# Side-chain replacements in an antibody Fv against a MarR family regulator

An aspartate in a loop of the target lies where the antibody's heavy and light chains meet, and both reach it. The target is a MarR family winged helix-turn-helix transcriptional regulator from Desulfuromonadales. Nothing here was assayed: all structures and effects on binding are a model's predictions.

Target: MEKIERLEHLYPELLGRMGRLRALVHEGIDLTYNQYKTLLTIAASGRCSLGDLGRELEVAMSSASQMVDRLVAQGLVQRQQDADNRRQVIIRLTPRGQALIGELRRGILARYRKLLKALDPAEQEELVTAFESIARILGKVT

Starting Fv: VH: QVQLVQSGAEVKKPGASVKVSCKAFGYSFTLFYMHWVRQAPGQGLEWVGWIDPLNGKTNYAQKFQGRVTMTRDTSISTAYMELSRLRSDDTAVYYCARAIILNTPPSIWGQGTMVTVSS VL: DIQMTQSPSSVSASVGDRVTIACRASESIGNDLNWYQQRPGKAPQLLIYAASTLRSGVPSRFSGSGSGTDFTLTINSLQPEDFATYYCQQNHSDRLTFGGGTKLEIK

Co-folded model of the target and the binder:
Amino acid sequence: MEKIERLEHLYPELLGRMGRLRALVHEGIDLTYNQYKTLLTIAASGRCSLGDLGRELEVAMSSASQMVDRLVAQGLVQRQQDADNRRQVIIRLTPRGQALIGELRRGILARYRKLLKALDPAEQEELVTAFESIARILGKVT
Amino acid sequence: QVQLVQSGAEVKKPGASVKVSCKAFGYSFTLFYMHWVRQAPGQGLEWVGWIDPLNGKTNYAQKFQGRVTMTRDTSISTAYMELSRLRSDDTAVYYCARAIILNTPPSIWGQGTMVTVSS
Amino acid sequence: DIQMTQSPSSVSASVGDRVTIACRASESIGNDLNWYQQRPGKAPQLLIYAASTLRSGVPSRFSGSGSGTDFTLTINSLQPEDFATYYCQQNHSDRLTFGGGTKLEIK
């Protein structure tokens, strides 16, 4: 069987199962996907521009700007003018924002641990190995 | 588990003050906003205000401005709402409720504290 | 402050019915609209946030729609546990407001 054809059959099912898993681990985290992804994107970048944020979230620059404005008003995010390009604004987490995303991540990890206990140890190892392979291989093409 | 536990029912006379407490369990108290919402018997929900436990900043509904004070004690993970110059129409169940950030809904609620104001 | 107007104030319905509850904001709030269920003697429980996002664990018979000023909560195929009071609530502003509530009663 053609490898690409096998992936095309697997992809919709995997998306559905991953979506369900995400819902289960996000229980009690009442943020929209875009709100949570915004915080994660800023946390991961270190030097996240508004343009970078718009691209990553697949939203218009104006929508990304409004999201950032709300987070700035809440003291979670700060804007900085880029020292190398004065027309570019860099977006960073504040210390409070870093602590909040850390707390949210720990809650998600705790829920993953709970779900994994439903699997026997062999199943847990198989799942981890599968994700490690996916991350390594997709890292070559992204 | 995340939960909010409120102080017990209060009976007060008109003109007195009441201070309701809300103790947080299972999360980092200072990272999340705390709202206060009340409900008079047989009536709807009415927002009273919020406190940011990290810095003590507050925002009160106009109706309560000048009569309500929200405070917290971060050492015991407890938020407080004090309402002064009580009148009979302040009789209500008072709820505390946690929100992750201001543009998200309050989603974890305390059990409520009944405050009865009668002569 | 942003006023939220709910209608109707009460509805009588039977198990299995489809019920629709409306909520109107006094100004555009985008999708910053939430729905709560409150059973007698209990604290409110969040059902839907961001106008249409079901909270984890909420049955799929609940749905929310709308944006801007007009919003709807729909319950398909009512169950006995759905007889409660429902509130809309906006968080577009830092100063929250609730709708007046809709009491859903068994017919």

Numbering is sequential along each chain. Antibody residues are marked heavy or light, and the rest belong to the target.

## Contacts with the target helices

Step 1, light D32G, is predicted to impair binding. Light Asp32, in CDR-L1, forms a salt bridge with Arg70, whereas the glycine variant cannot be placed reliably on the target. Glycine both removes the charge and frees the backbone, and either may contribute.

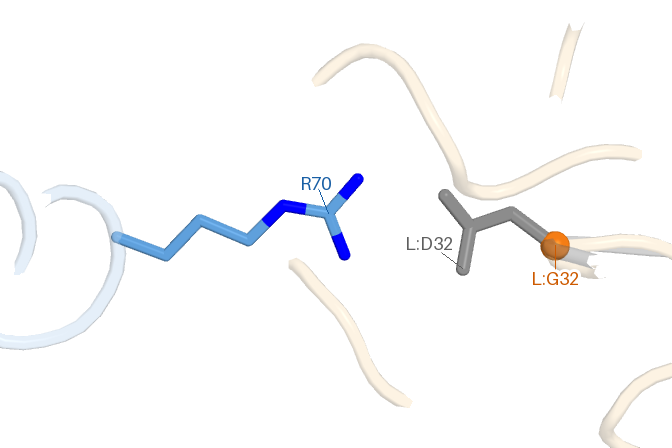
Light D32G laid onto the earlier pose beside Arg70, with the old side chain gray, the new residue orange and the target blue. Here and below, any dashes link polar atoms that lie close in one sampled model; only those that persist from model to model count as bonds in the text.

Step 2, heavy L31V, gives a predicted loss. Heavy Leu31, in CDR-H1, rests against Ala99 and Glu103; with valine, the model settles on no dependable complex. The shorter side chain may fail to reach this helix. The starting design remains the running best.

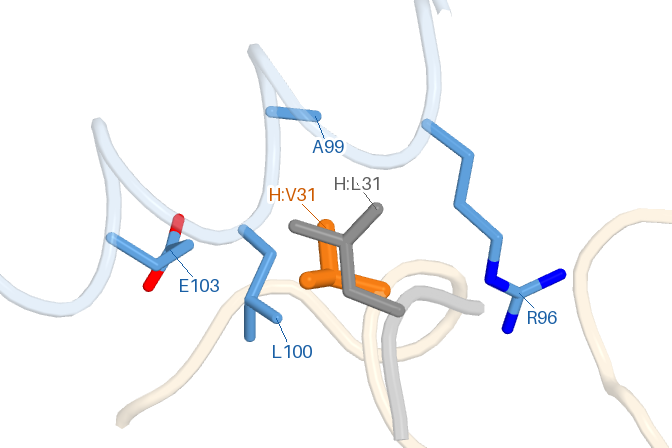
Heavy L31V with Arg96, Ala99, Leu100 and Glu103.

Step 3, heavy S28T, is predicted to improve binding and is carried forward. Both serine and threonine hydrogen-bond to Glu103 through backbone and side chain, and light Asn91 gains a backbone hydrogen bond to Arg70. The added methyl group may steady CDR-H1, but the local contacts do not explain the gain.

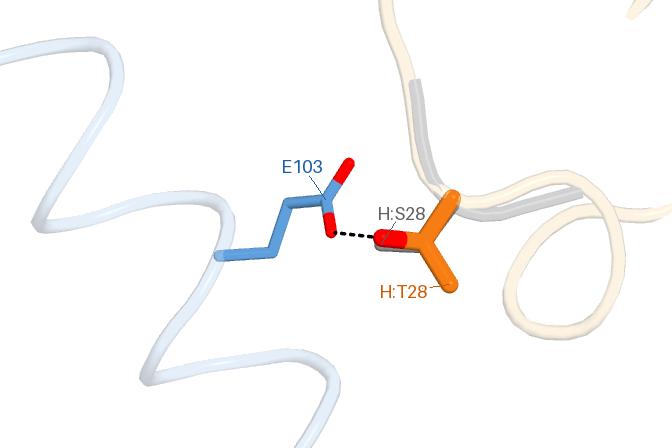
Heavy S28T beside Glu103.

Step 4, heavy L54Y, brings a large predicted gain and becomes the running best. Like the leucine, this CDR-H2 tyrosine lies against Arg96, and an aromatic ring plausibly suits the flat, cationic guanidinium group better. Heavy Leu102 also gains a backbone hydrogen bond to Gln74, which heavy Ile101 stops touching.

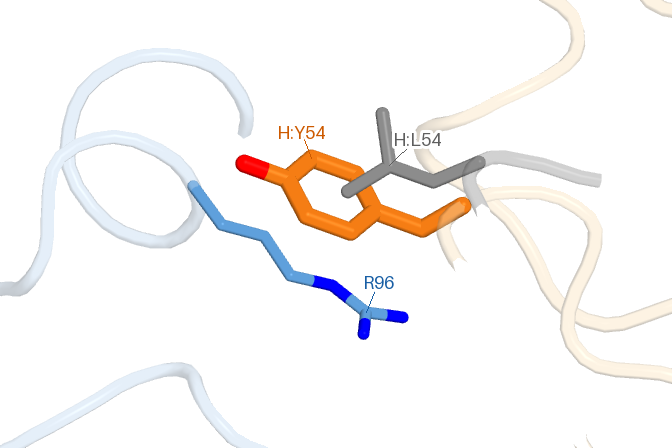
Heavy L54Y beside Arg96.

With heavy Y54E, in step 5, the Fv is less likely to bind, by the model. Glutamate stays against Arg96 and adds a salt bridge, while light His92 loses a backbone hydrogen bond to Arg70. Heavy Asp52 already pairs with Arg96, so a second carboxylate may offer less than the ring. Tyrosine is kept.

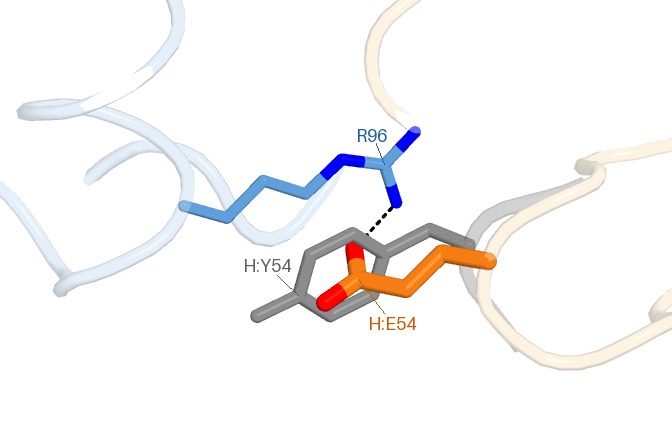
Heavy Y54E beside Arg96.

Step 6, heavy F32L, is predicted to impair binding. The phenylalanine covers Leu100, Glu103 and Leu104, whereas leucine only grazes Leu100. Heavy Leu31 also loses Leu100, and heavy Ile100 loses Asp30, suggesting that the ring both fills this surface and supports its neighbours.

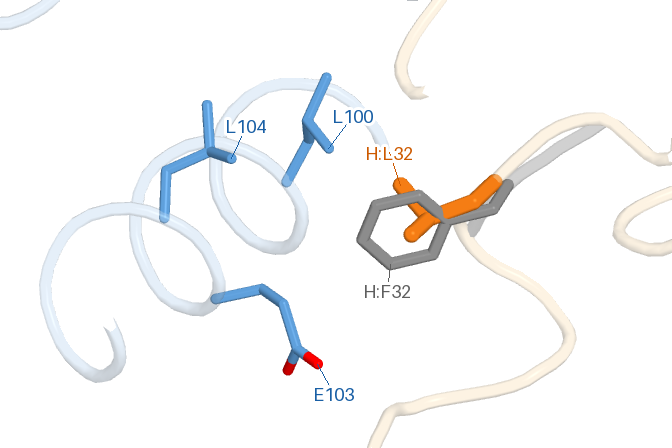
Heavy F32L with Leu100, Glu103 and Leu104.

## The Asp30 loop and the light chain

Step 7 combines heavy T104S with light I29V+N31D for a predicted gain, and all three enter the running best. Heavy Thr104, in CDR-H3, sits against target Leu31, while serine only brushes that residue and Asp30. Neither light position holds a steady target contact before or after. Heavy Ile101 gains contact with Gln35, perhaps because CDR-H3 settles differently, but no single replacement can be credited.

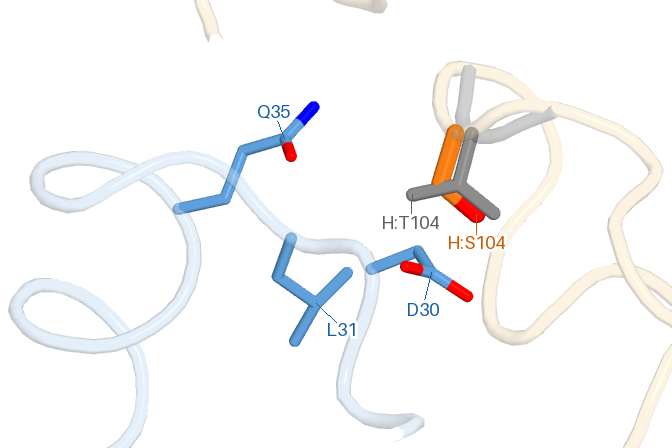
Heavy T104S with target Asp30, Leu31 and Gln35.

Step 8, light D32A, leaves predicted binding about the same and is not adopted. Alanine gives up the Arg70 salt bridge, but light Asp94 forms one instead; light Tyr49 loses Thr32. The original bridge thus seems dispensable here. The loss with glycine may reflect backbone flexibility, although that replacement was made in a different background.

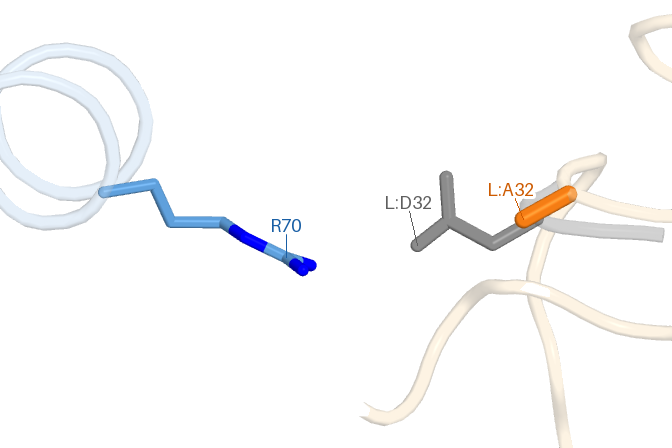
Light D32A beside Arg70.

Step 9, heavy T28N+I101D+S107R, produces a large predicted loss. Heavy Asn28 keeps only the backbone hydrogen bond to Glu103. Heavy Asp101 touches Gln74 in place of the isoleucine's partners, target Leu31 and Gln35. Heavy Arg107 still lies against Asp30 but hydrogen-bonds to its backbone. Although heavy Arg98 gains a salt bridge to Asp30, other heavy residues lose packing against Ile29, Glu103 and Leu104. A carboxylate near nonpolar target surface is a plausible cost, but the three effects cannot be separated.

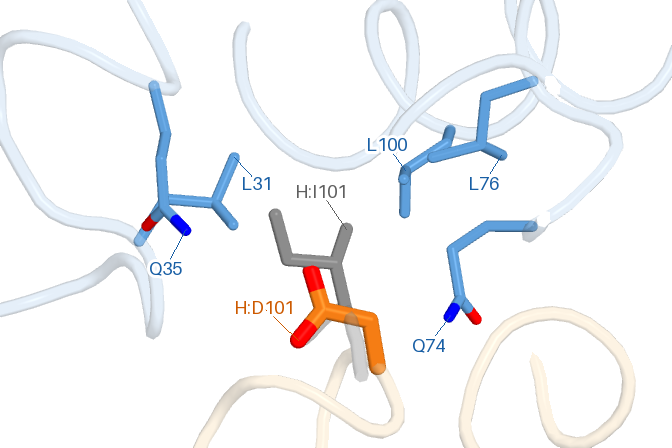
Heavy I101D with target Leu31, Gln35, Gln74, Leu76 and Leu100.

In step 10, heavy I101D with light R55K+S56L is predicted to impair binding severely. The Fv shifts on the target, and heavy Asp101 meets Leu71 instead of target Leu31 and Gln35. Light Lys55 makes no lasting contact, despite keeping the charge with which arginine pairs with Asp30. Light Leu56 touches Arg22 and His26, abandoning the serine's contact with Glu27 and its hydrogen bond to the Ala23 backbone. Heavy Ile100 also loses Ile29 and Leu104. Both variants containing heavy I101D fare badly, which casts suspicion on it without isolating it.

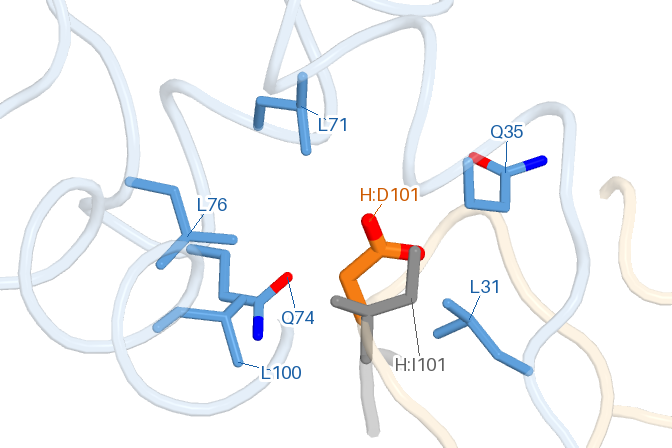
Heavy I101D with target Leu31, Gln35, Leu71 and Gln74.

## The heavy-chain face from Ile29 to Leu104

Step 11, heavy L31V+Y54E+A99K, makes the Fv far less likely to bind, by the model. No reliable arrangement emerges to replace the contacts of heavy Leu31 with target Ala99, Leu100 and Glu103, or of heavy Tyr54 with Arg96. The first two replacements are each unfavorable alone in earlier backgrounds. Heavy Ala99 has no steady target contact, and the lysine's share is unknown.

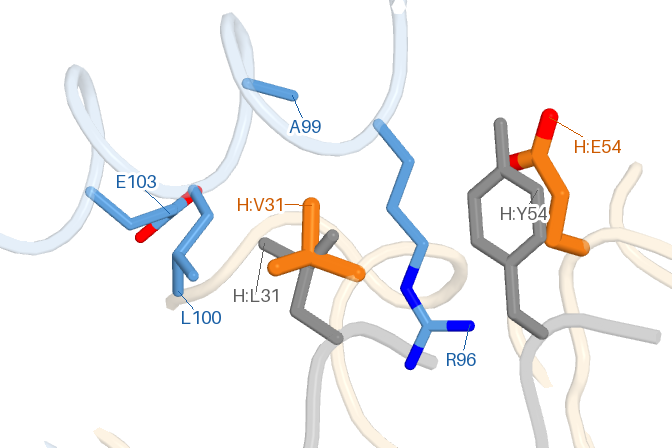
Heavy L31V+Y54E with target Arg96, Ala99, Leu100 and Glu103.

For step 12, heavy I100F, the model predicts a loss. The isoleucine spans target Ile29, Asp30 and Leu31 in the loop and Leu100 and Leu104 in the helix. Phenylalanine retains only Ile29 and target Leu31, and heavy Phe32 loses Leu104. The ring probably fits this junction poorly, and new contacts elsewhere with Leu76 and Thr32 do not compensate.

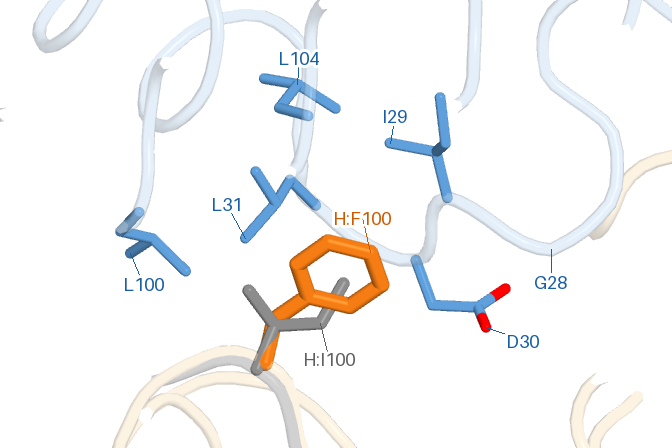
Heavy I100F with target Ile29, Asp30, Leu31, Leu100 and Leu104.

Step 13, heavy Y33F, is predicted to be roughly neutral, so tyrosine stays. Either ring only skims Gln74 and Arg96, suggesting that the hydroxyl contributes little. Light Tyr49 loses Thr32 without evident cost.

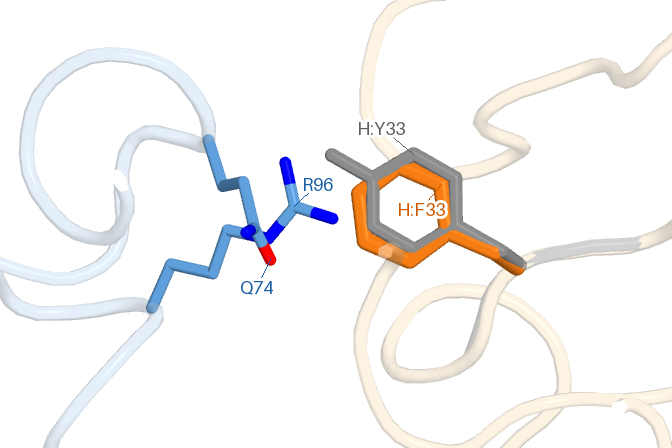
Heavy Y33F with Gln74 and Arg96.

Step 14, heavy L31F, is predicted to impair binding. Phenylalanine touches target Ala99, Leu100 and Glu103 just as leucine does, while light Ser56 loses Glu27. These contacts do not clearly explain the result. Taken with valine, it suggests a preference for leucine's particular size and shape.

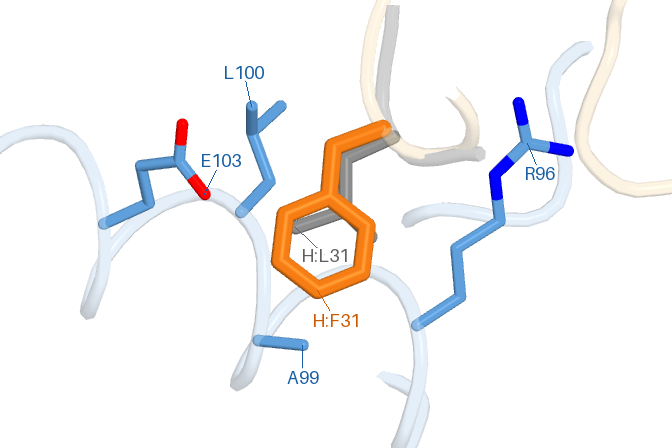
Heavy L31F with target Arg96, Ala99, Leu100 and Glu103.

Step 15, heavy I100S, results in a predicted loss. Serine hydrogen-bonds to Asp30 through backbone and side chain and still touches target Leu31, but gives up Ile29, Leu100 and Leu104. Heavy Ser104 also bonds to Asp30, while light Leu46 and light Tyr49 leave it, and the tyrosine loses its hydrogen bond to the backbone of target Leu31. The new polar contacts apparently cannot repay the lost packing.

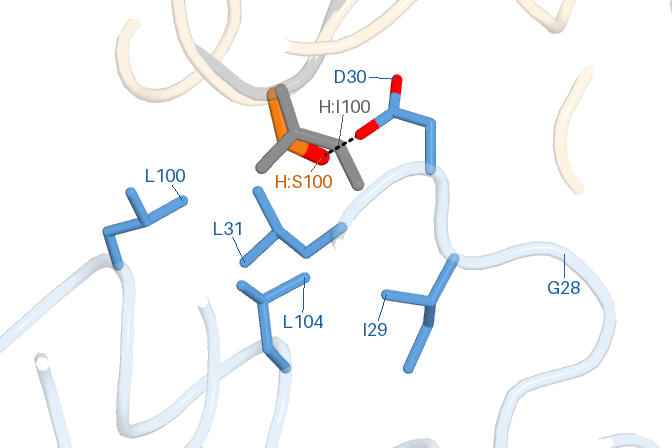
Heavy I100S with target Ile29, Asp30, Leu31, Leu100 and Leu104.

## The whole interface

The best design in the series is that of step 7, carrying heavy S28T+L54Y+T104S and light I29V+N31D. Its interface is modelled with confidence, and its predicted gain over the start is large.

Final Fv: VH: QVQLVQSGAEVKKPGASVKVSCKAFGYTFTLFYMHWVRQAPGQGLEWVGWIDPYNGKTNYAQKFQGRVTMTRDTSISTAYMELSRLRSDDTAVYYCARAIILNSPPSIWGQGTMVTVSS VL: DIQMTQSPSSVSASVGDRVTIACRASESVGDDLNWYQQRPGKAPQLLIYAASTLRSGVPSRFSGSGSGTDFTLTINSLQPEDFATYYCQQNHSDRLTFGGGTKLEIK

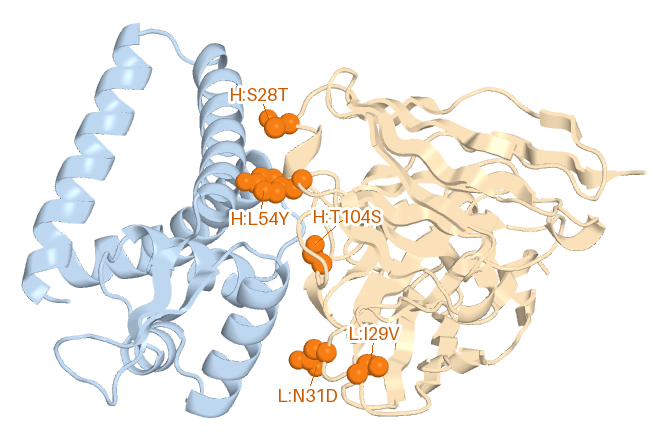
The final complex, with the target pale blue, the Fv pale orange and side chains that differ from the start as orange spheres.

Along the helix from Arg96 to Leu104, the predictions favor tyrosine at heavy 54, threonine at heavy 28, leucine at heavy 31 and phenylalanine at heavy 32. They favor isoleucine at heavy 100 to join that helix to the Asp30 loop. Less directly, they support a nonpolar side chain at heavy 101, with heavy Ser107 and light Arg55 holding Asp30. Arg70 appears to accept an acidic partner from either light 32 or light 94, and heavy 33 tolerates loss of its hydroxyl.

The predictions disfavor glycine at light 32, valine or phenylalanine at heavy 31, leucine at heavy 32, phenylalanine at heavy 100 and probably aspartate at heavy 101. They also weigh against trading the packing side chains at heavy 54 and heavy 100 for an extra salt bridge or hydrogen bonds.